# Reading a minibinder's interface with a PemK/MazF toxin

Our starting design is a helical minibinder of 82 residues that lays its second and third helices against the target, a PemK/MazF family toxin from a type II toxin-antitoxin system of Bacillota. Every structure and outcome here is a computer prediction, not a measurement.

The target: MTDLDKNNHNNLEFGDIIKINFSPSKGHEQKGYRPGLVISDPITQKELNGIVTVAPITNSTSTFFTRVNLDKYNIQTKGDILIDQVKVLDLSERQYEFIEKAPKEALSECNIIFNAIYEKLLNS

The starting design: SELQRLLNRIIKKFKKIAKRYEKGEITHKQFVKQLSDLHFSGIKQLKELKIKKGDEIEQDDFEDSLNKVHNKLMDLLKKYRQ

Predicted complex (target, then binder):
Amino acid sequence: MTDLDKNNHNNLEFGDIIKINFSPSKGHEQKGYRPGLVISDPITQKELNGIVTVAPITNSTSTFFTRVNLDKYNIQTKGDILIDQVKVLDLSERQYEFIEKAPKEALSECNIIFNAIYEKLLNS
Amino acid sequence: SELQRLLNRIIKKFKKIAKRYEKGEITHKQFVKQLSDLHFSGIKQLKELKIKKGDEIEQDDFEDSLNKVHNKLMDLLKKYRQ
């Protein structure tokens, strides 16, 4: 069976969109429950017991070149993926909701930006 | 704190690898590999400490330490990109 239970944080894959509270759990500021794109892979996540890397998705009016806009795709999640602002989160201690997988075309845009910033360095 | 001391040791190791690369003692491929390995082992050590200490380490402080390690990796990869 290739469909994994996404309520298990160890089954989250690169390209999964989740909703999660990015704010510190004990802070007084309420940033709200926001979508994010999972960047880390399941093998690494299993080895690190629920530690995942997530790129926030926001509706901010930022115009940074490192943004991948989702509004042009026919999917539930809207906004910009902030590839240069990833967060490392411990999902074994956080509640999250799986929403959907990002379209392959959006992930291809992410990879292009990764090459411009990160992947070229990792593959040299 | 014990968390801060562990974090400082990990950051010091990142700096040591960067110095070796700047001196030409390792190749860029070796540099990237060593940073990656340290990132993985550093995150693992921080998680193991959090598990060991439980509520003595605040969850937000723990996650902050994870992000500091990750950000150090990304800063070095960006600074010394080929």

The binder's helix 2 covers target Thr44, Leu48 and Ile51. Helix 3 runs from the target loop around Ser25, along the strand carrying Val88 and Asp90, to Tyr118. Each mutant carries a swap in the binder and is compared with the best design so far.

## 1. p.Glu63His

Glu63, in helix 3, hydrogen-bonds to the backbone of target Asp90 and forms a salt bridge with target Arg94. Suppose we introduce p.Glu63His: what happens to binding? Predicted binding decreases sharply, and the mutant cannot be placed reliably on the target. Histidine presumably lacks the negative charge this site favors.

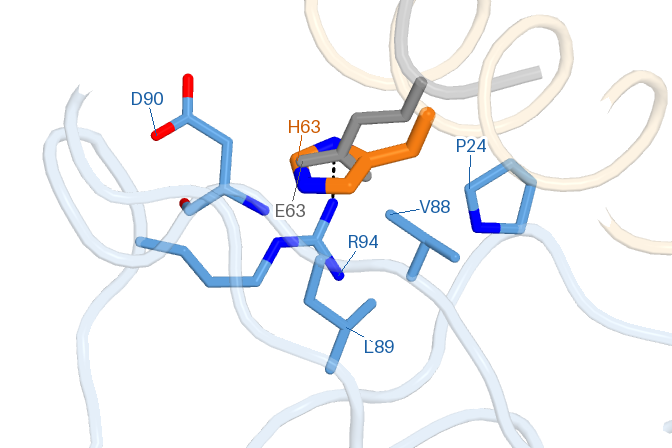
The p.Glu63His swap, old side chain gray and new orange, with target Val88, Asp90 and Arg94 in blue. Throughout, dashed lines are the polar contacts of just the one model drawn; some don't hold up in repeat predictions, and the text doesn't count them.

## 2. p.Lys29Met

Lys29, in helix 2, has no lasting contact with the target. Does p.Lys29Met outperform the best design so far? No, it is predicted to underperform. Methionine just grazes target Ser124, while binder Ile43 loses touch with target Ile51. These small changes offer no clear explanation.

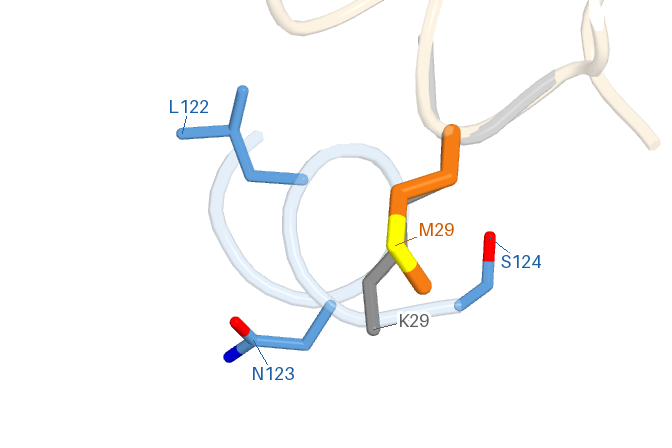
The p.Lys29Met swap beside target Leu122, Asn123 and Ser124.

## 3. p.Glu63Leu

Return to Glu63 and its bonds to target Asp90 and Arg94. Tell me, does p.Glu63Leu hurt binding? Yes, modelled binding suffers badly, and no convincing arrangement emerges. The likely reason is that leucine's hydrocarbon side chain can supply neither the hydrogen bond nor the salt bridge.

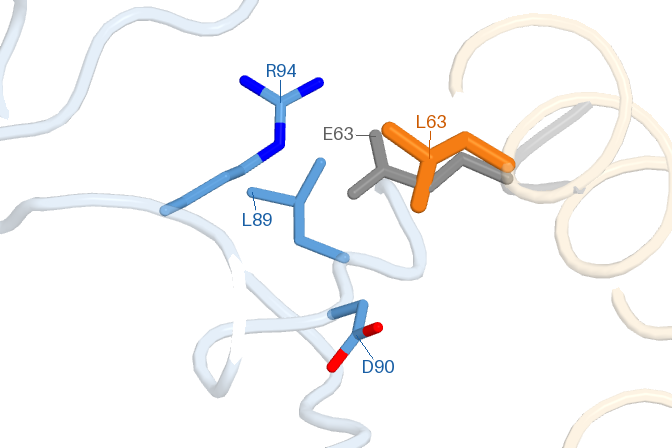
The p.Glu63Leu swap with target Leu89, Asp90 and Arg94.

## 4. p.Arg5Lys

Arg5 sits in helix 1, off the interface. Would p.Arg5Lys tighten or loosen the grip? Neither, the prediction suggests. Lysine keeps the charge and also stays clear of the target. Elsewhere, binder His28 meets target Glu119 and binder Leu77 meets target Tyr118, without evident benefit.

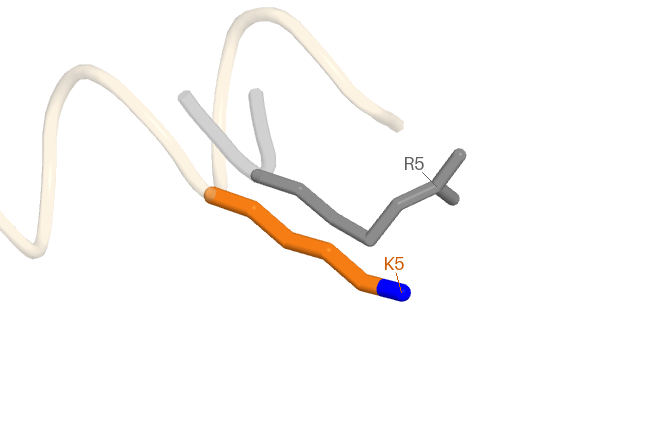
The p.Arg5Lys swap, with no target residue close enough to draw.

## 5. p.Leu66Gln

Leu66, in helix 3, rests against target Ile51 and Val88. Does p.Leu66Gln enhance binding? No, it greatly reduces predicted binding, leaving the binder's position uncertain. Burying a polar amide against these hydrophobic side chains probably costs hydrogen bonds to water and returns little.

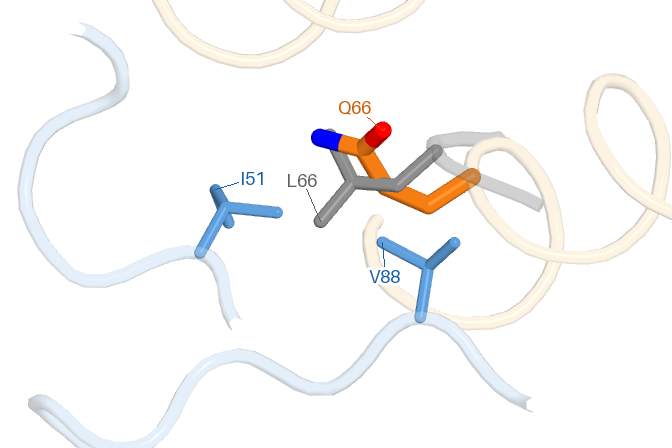
The p.Leu66Gln swap beside target Ile51 and Val88.

## 6. p.Glu63Asp

Glu63 reaches both the backbone of target Asp90 and the charge of target Arg94. Does p.Glu63Asp, one carbon shorter, reduce affinity? Yes, computed affinity seems to decrease, though less than with histidine or leucine. Aspartate keeps the salt bridge but loses the backbone hydrogen bond, and binder Gln59 loses its own bond to target Asp90. Reach apparently matters alongside charge.

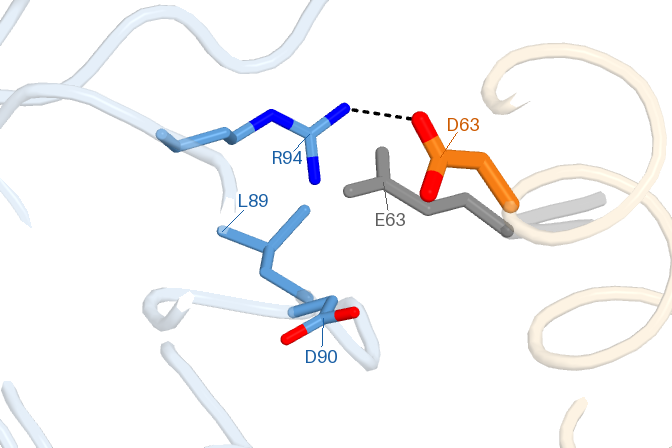
The p.Glu63Asp swap with target Leu89, Asp90 and Arg94.

## 7. p.Arg81Met

Arg81, in the binder's tail, only brushes target Ala116. If we introduce p.Arg81Met, what happens to binding? It decreases in the prediction. Methionine lies against target Tyr118, Glu119 and Lys120, so broader contact need not mean a better design. Losing a positive charge near that glutamate may be the cost.

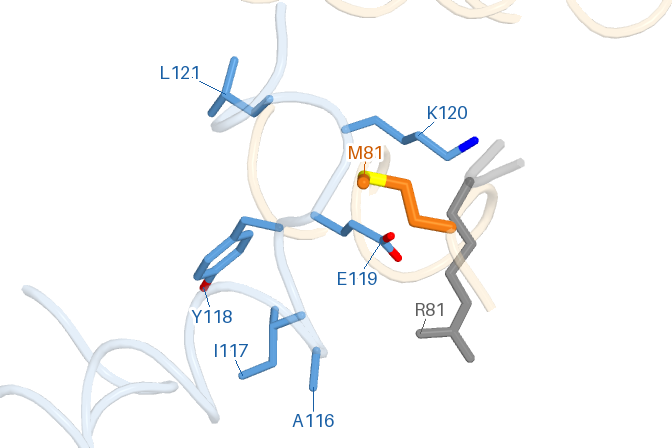
The p.Arg81Met swap with target Ala116 through Leu121.

## 8. p.Lys78Arg

Lys78, late in helix 3, has no regular partner on the target. Does p.Lys78Arg outperform the best design so far? No, they are predicted to perform alike. Arginine skims target Ile117, binder Leu77 gains target Tyr118, and binder Asp60 loses a hydrogen bond to target Ser25. The changes may simply cancel.

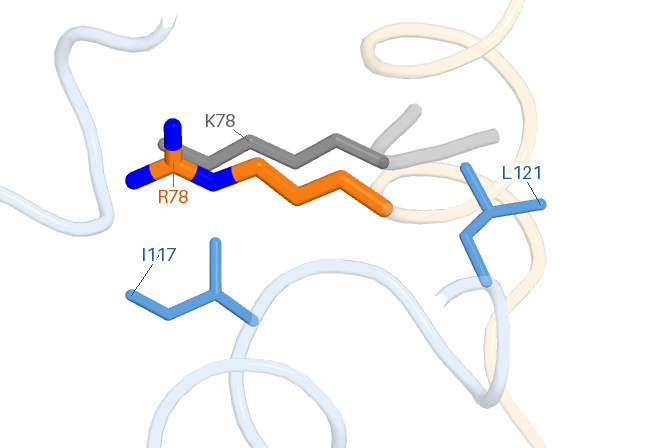
The p.Lys78Arg swap near target Ile117 and Leu121.

## 9. p.Met74Trp

Met74, in helix 3, leans on target Tyr118. Does p.Met74Trp hurt binding? Yes, predicted binding suffers. Tryptophan touches target Ile117 as well as Tyr118, but binder Asn67 no longer nestles against target Val88. Perhaps the bulky ring disturbs the seating of the helix.

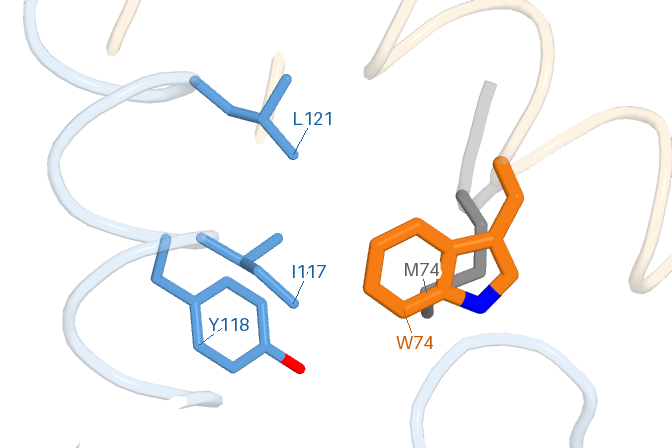
The p.Met74Trp swap with target Ile117, Tyr118 and Leu121.

## 10. p.Lys47Ala

Lys47, in helix 2, hydrogen-bonds to target Ser92 and the Asn49 backbone, pairs with target Asp90 and touches target Ile51. Would p.Lys47Ala tighten or loosen the grip? Loosen it, the model predicts. Alanine scarcely reaches target Leu48 and Ile51. A new salt bridge from binder Lys44 to target Glu47 apparently cannot replace the lost polar bonds.

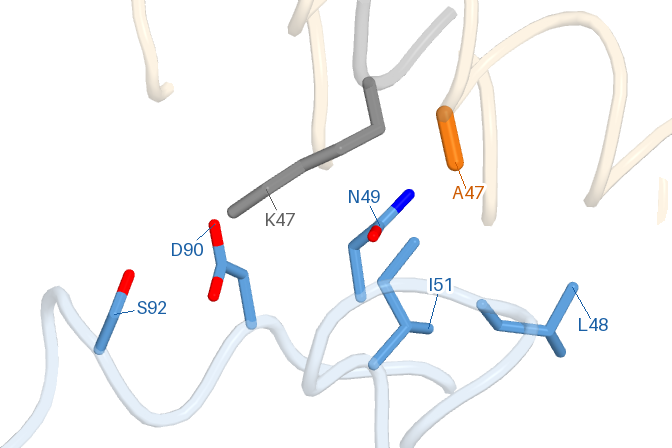
The p.Lys47Ala swap with target Leu48, Asn49, Ile51, Asp90 and Ser92.

## 11. p.His39Gln

The starting design is still our reference, and its His39, in helix 2, makes no persistent target contact. Does p.His39Gln enhance binding? Yes, it enhances predicted binding, and this mutant becomes the best design so far. Glutamine does not engage the target either, although binder Lys44 gains a salt bridge with target Glu47. The effect seems indirect, and the contacts leave its cause open.

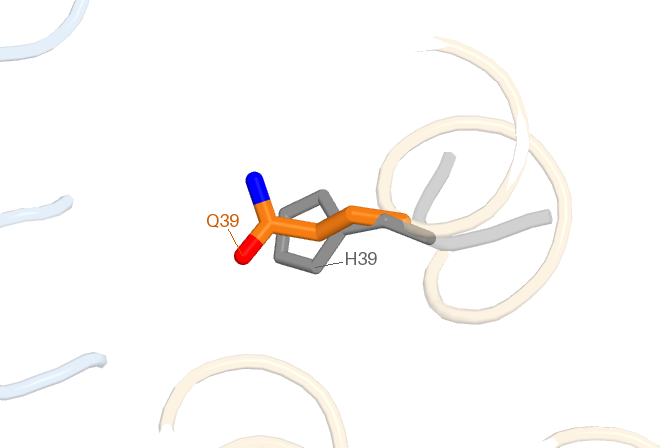
The p.His39Gln swap, with no target residue near enough to show.

## 12. p.Leu66Gln

With Gln39 in place, binder Leu66 still sits against target Ile51 and Val88. Does p.Leu66Gln reduce affinity here? Yes, predicted affinity seems to fall steeply, again with no dependable placement. The same result in both backgrounds strengthens the inference that this patch needs a hydrophobic partner.

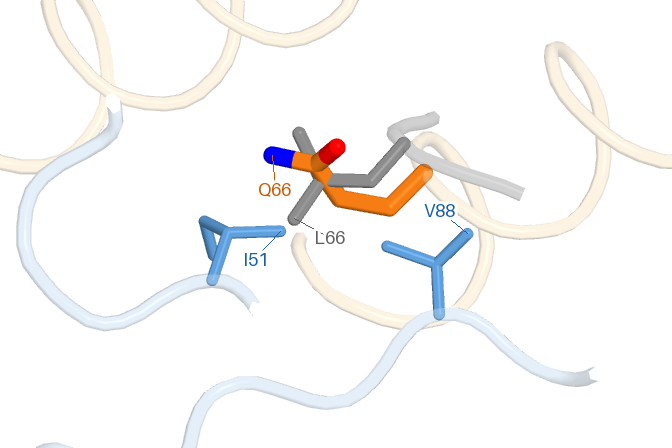
The p.Leu66Gln swap with target Ile51 and Val88.

## 13. p.Ile43Phe

Binder Ile43, in helix 2, now touches only target Leu48. Suppose we introduce p.Ile43Phe: what happens to binding? Predicted binding increases, and we carry the swap forward with Gln39. The ring spans target Leu48, Ile51 and Val88, probably covering this hydrophobic surface more fully. The gain comes even though binder Lys44 loses its salt bridge.

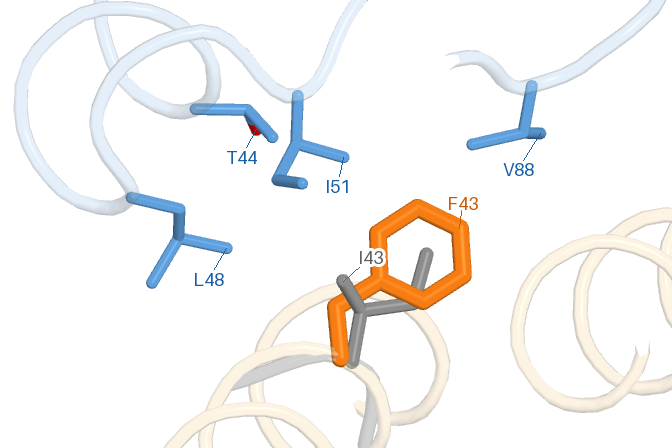
The p.Ile43Phe swap with target Thr44, Leu48, Ile51 and Val88.

## 14. p.Glu63Ile

In this design, Glu63 retains its bonds to target Asp90 and Arg94. Does p.Glu63Ile outperform the best design so far? No, it is predicted to underperform by a wide margin. The binder shifts, putting isoleucine against target Phe65, Ala116 and Ile117. Glutamate's polar bonds likely help fix where the binder sits.

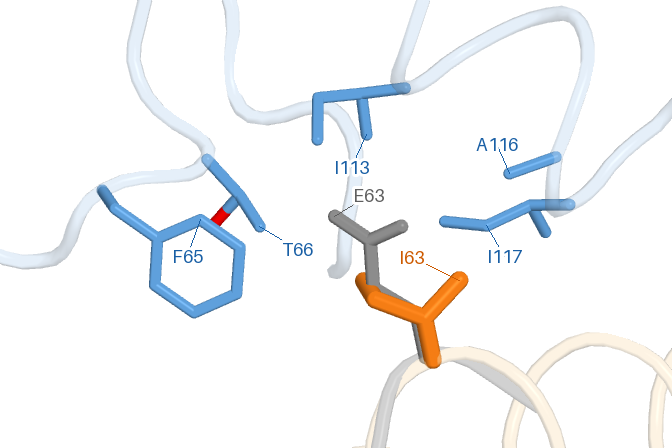
The p.Glu63Ile swap with target Phe65, Ala116 and Ile117.

## 15. p.Lys47Met

Binder Lys47 now hydrogen-bonds to the backbone of target Leu48 and Asn49. Tell me, does p.Lys47Met hurt binding? Yes, computed binding suffers. Methionine settles against target Leu48 and Ile51, while binder Phe62 loses contact with that isoleucine. Since both alanine and methionine fall short, lysine's amino group seems to be what counts.

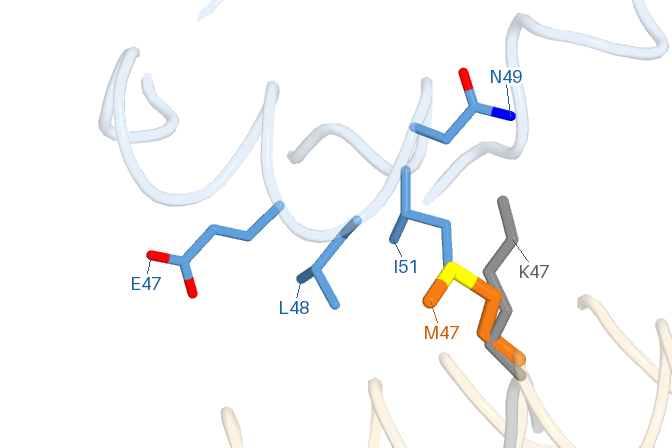
The p.Lys47Met swap with target Glu47, Leu48, Asn49 and Ile51.

## 16. p.Met74Ser

Met74 still lies against target Tyr118. Would p.Met74Ser tighten or loosen the grip? Likely neither, by the prediction, so methionine stays. Serine hydrogen-bonds to the same tyrosine, which may offset the lost packing. This position seems to accept a smaller residue more readily than the bulk of tryptophan.

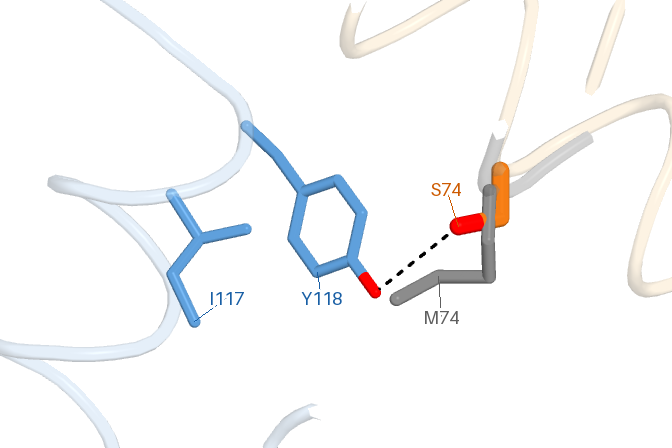
The p.Met74Ser swap beside target Ile117 and Tyr118.

## 17. p.Leu73Pro

Leu73 lies within helix 3, without a consistent target contact. Does p.Leu73Pro enhance binding? No, it severely reduces modelled binding. Proline finds no partner, the binder shifts, and its Phe43 leaves target Ile51 and Val88. Lacking a backbone amide hydrogen, proline probably distorts the helix that carries much of the interface.

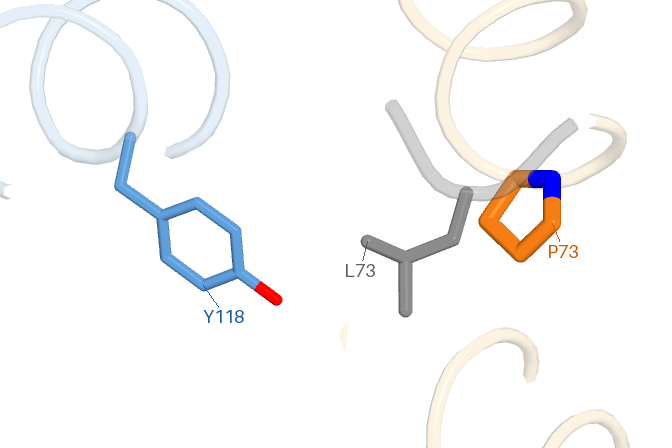
The p.Leu73Pro swap near target Tyr118.

## 18. p.Leu73Glu

Take the same Leu73, still without a target partner. Does p.Leu73Glu reduce affinity? No, predicted affinity seems to increase, giving a new best design so far. Glutamate forms a salt bridge with target Lys120. Binder Val32 also meets that lysine, and binder His28 hydrogen-bonds to target Glu119. Unlike proline, glutamate plausibly preserves the helix while adding a complementary charge.

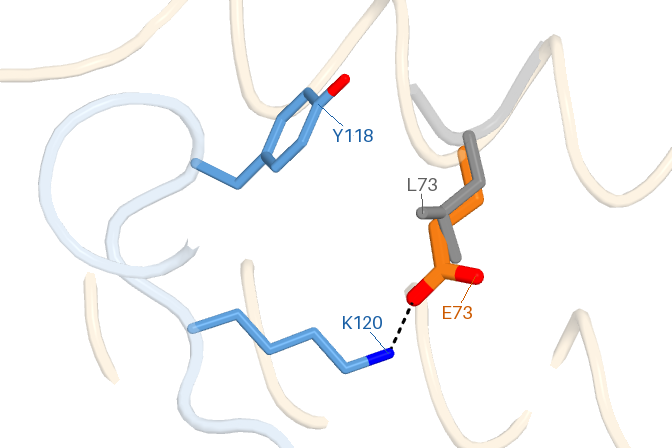
The p.Leu73Glu swap with target Tyr118 and Lys120.

## 19. p.Phe40Thr

Phe40, in helix 2, covers target Thr44, Glu47 and Leu48. If we introduce p.Phe40Thr, what happens to binding? Predicted binding stays about put, and the swap is not kept. Threonine only brushes target Thr44 and Glu47, suggesting that the ring contributes less than its contacts imply.

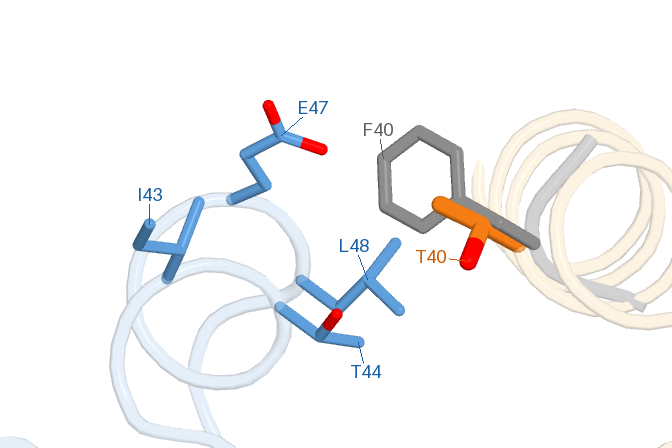
The p.Phe40Thr swap with target Ile43, Thr44, Glu47 and Leu48.

## What does this target want?

The best design overall carries p.His39Gln/p.Ile43Phe/p.Leu73Glu. It is predicted to bind far better than the start, through a confidently modelled interface.

Its sequence: SELQRLLNRIIKKFKKIAKRYEKGEITHKQFVKQLSDLQFSGFKQLKELKIKKGDEIEQDDFEDSLNKVHNKEMDLLKKYRQ

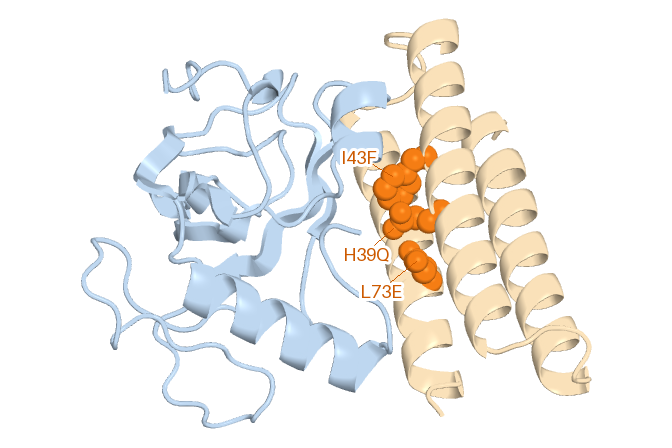
The whole final complex, target pale blue and binder pale orange, with side chains that differ from the start as orange spheres.

The predictions favor hydrophobic cover for target Leu48, Ile51 and Val88, supplied by binder Phe43 and Leu66. Beside that patch they favor well-placed polar groups: binder Glu63, long enough to reach both target Arg94 and the Asp90 backbone, and binder Lys47, donating hydrogen bonds to the target backbone at Leu48 and Asn49. They also favor glutamate at binder position 73, facing target Lys120, and glutamine at binder position 39, for less clear reasons.

Binder positions 40 and 74 tolerate threonine and serine respectively, while 5 and 78 accept either lysine or arginine. The swaps to avoid above all are those predicted to unseat the binder: removing the acid at 63, putting polar glutamine at 66, or placing proline at 73 in helix 3. Tryptophan at 74, methionine at 29 or 81, and the loss of lysine at 47 carry smaller predicted costs, even where they bring new contacts.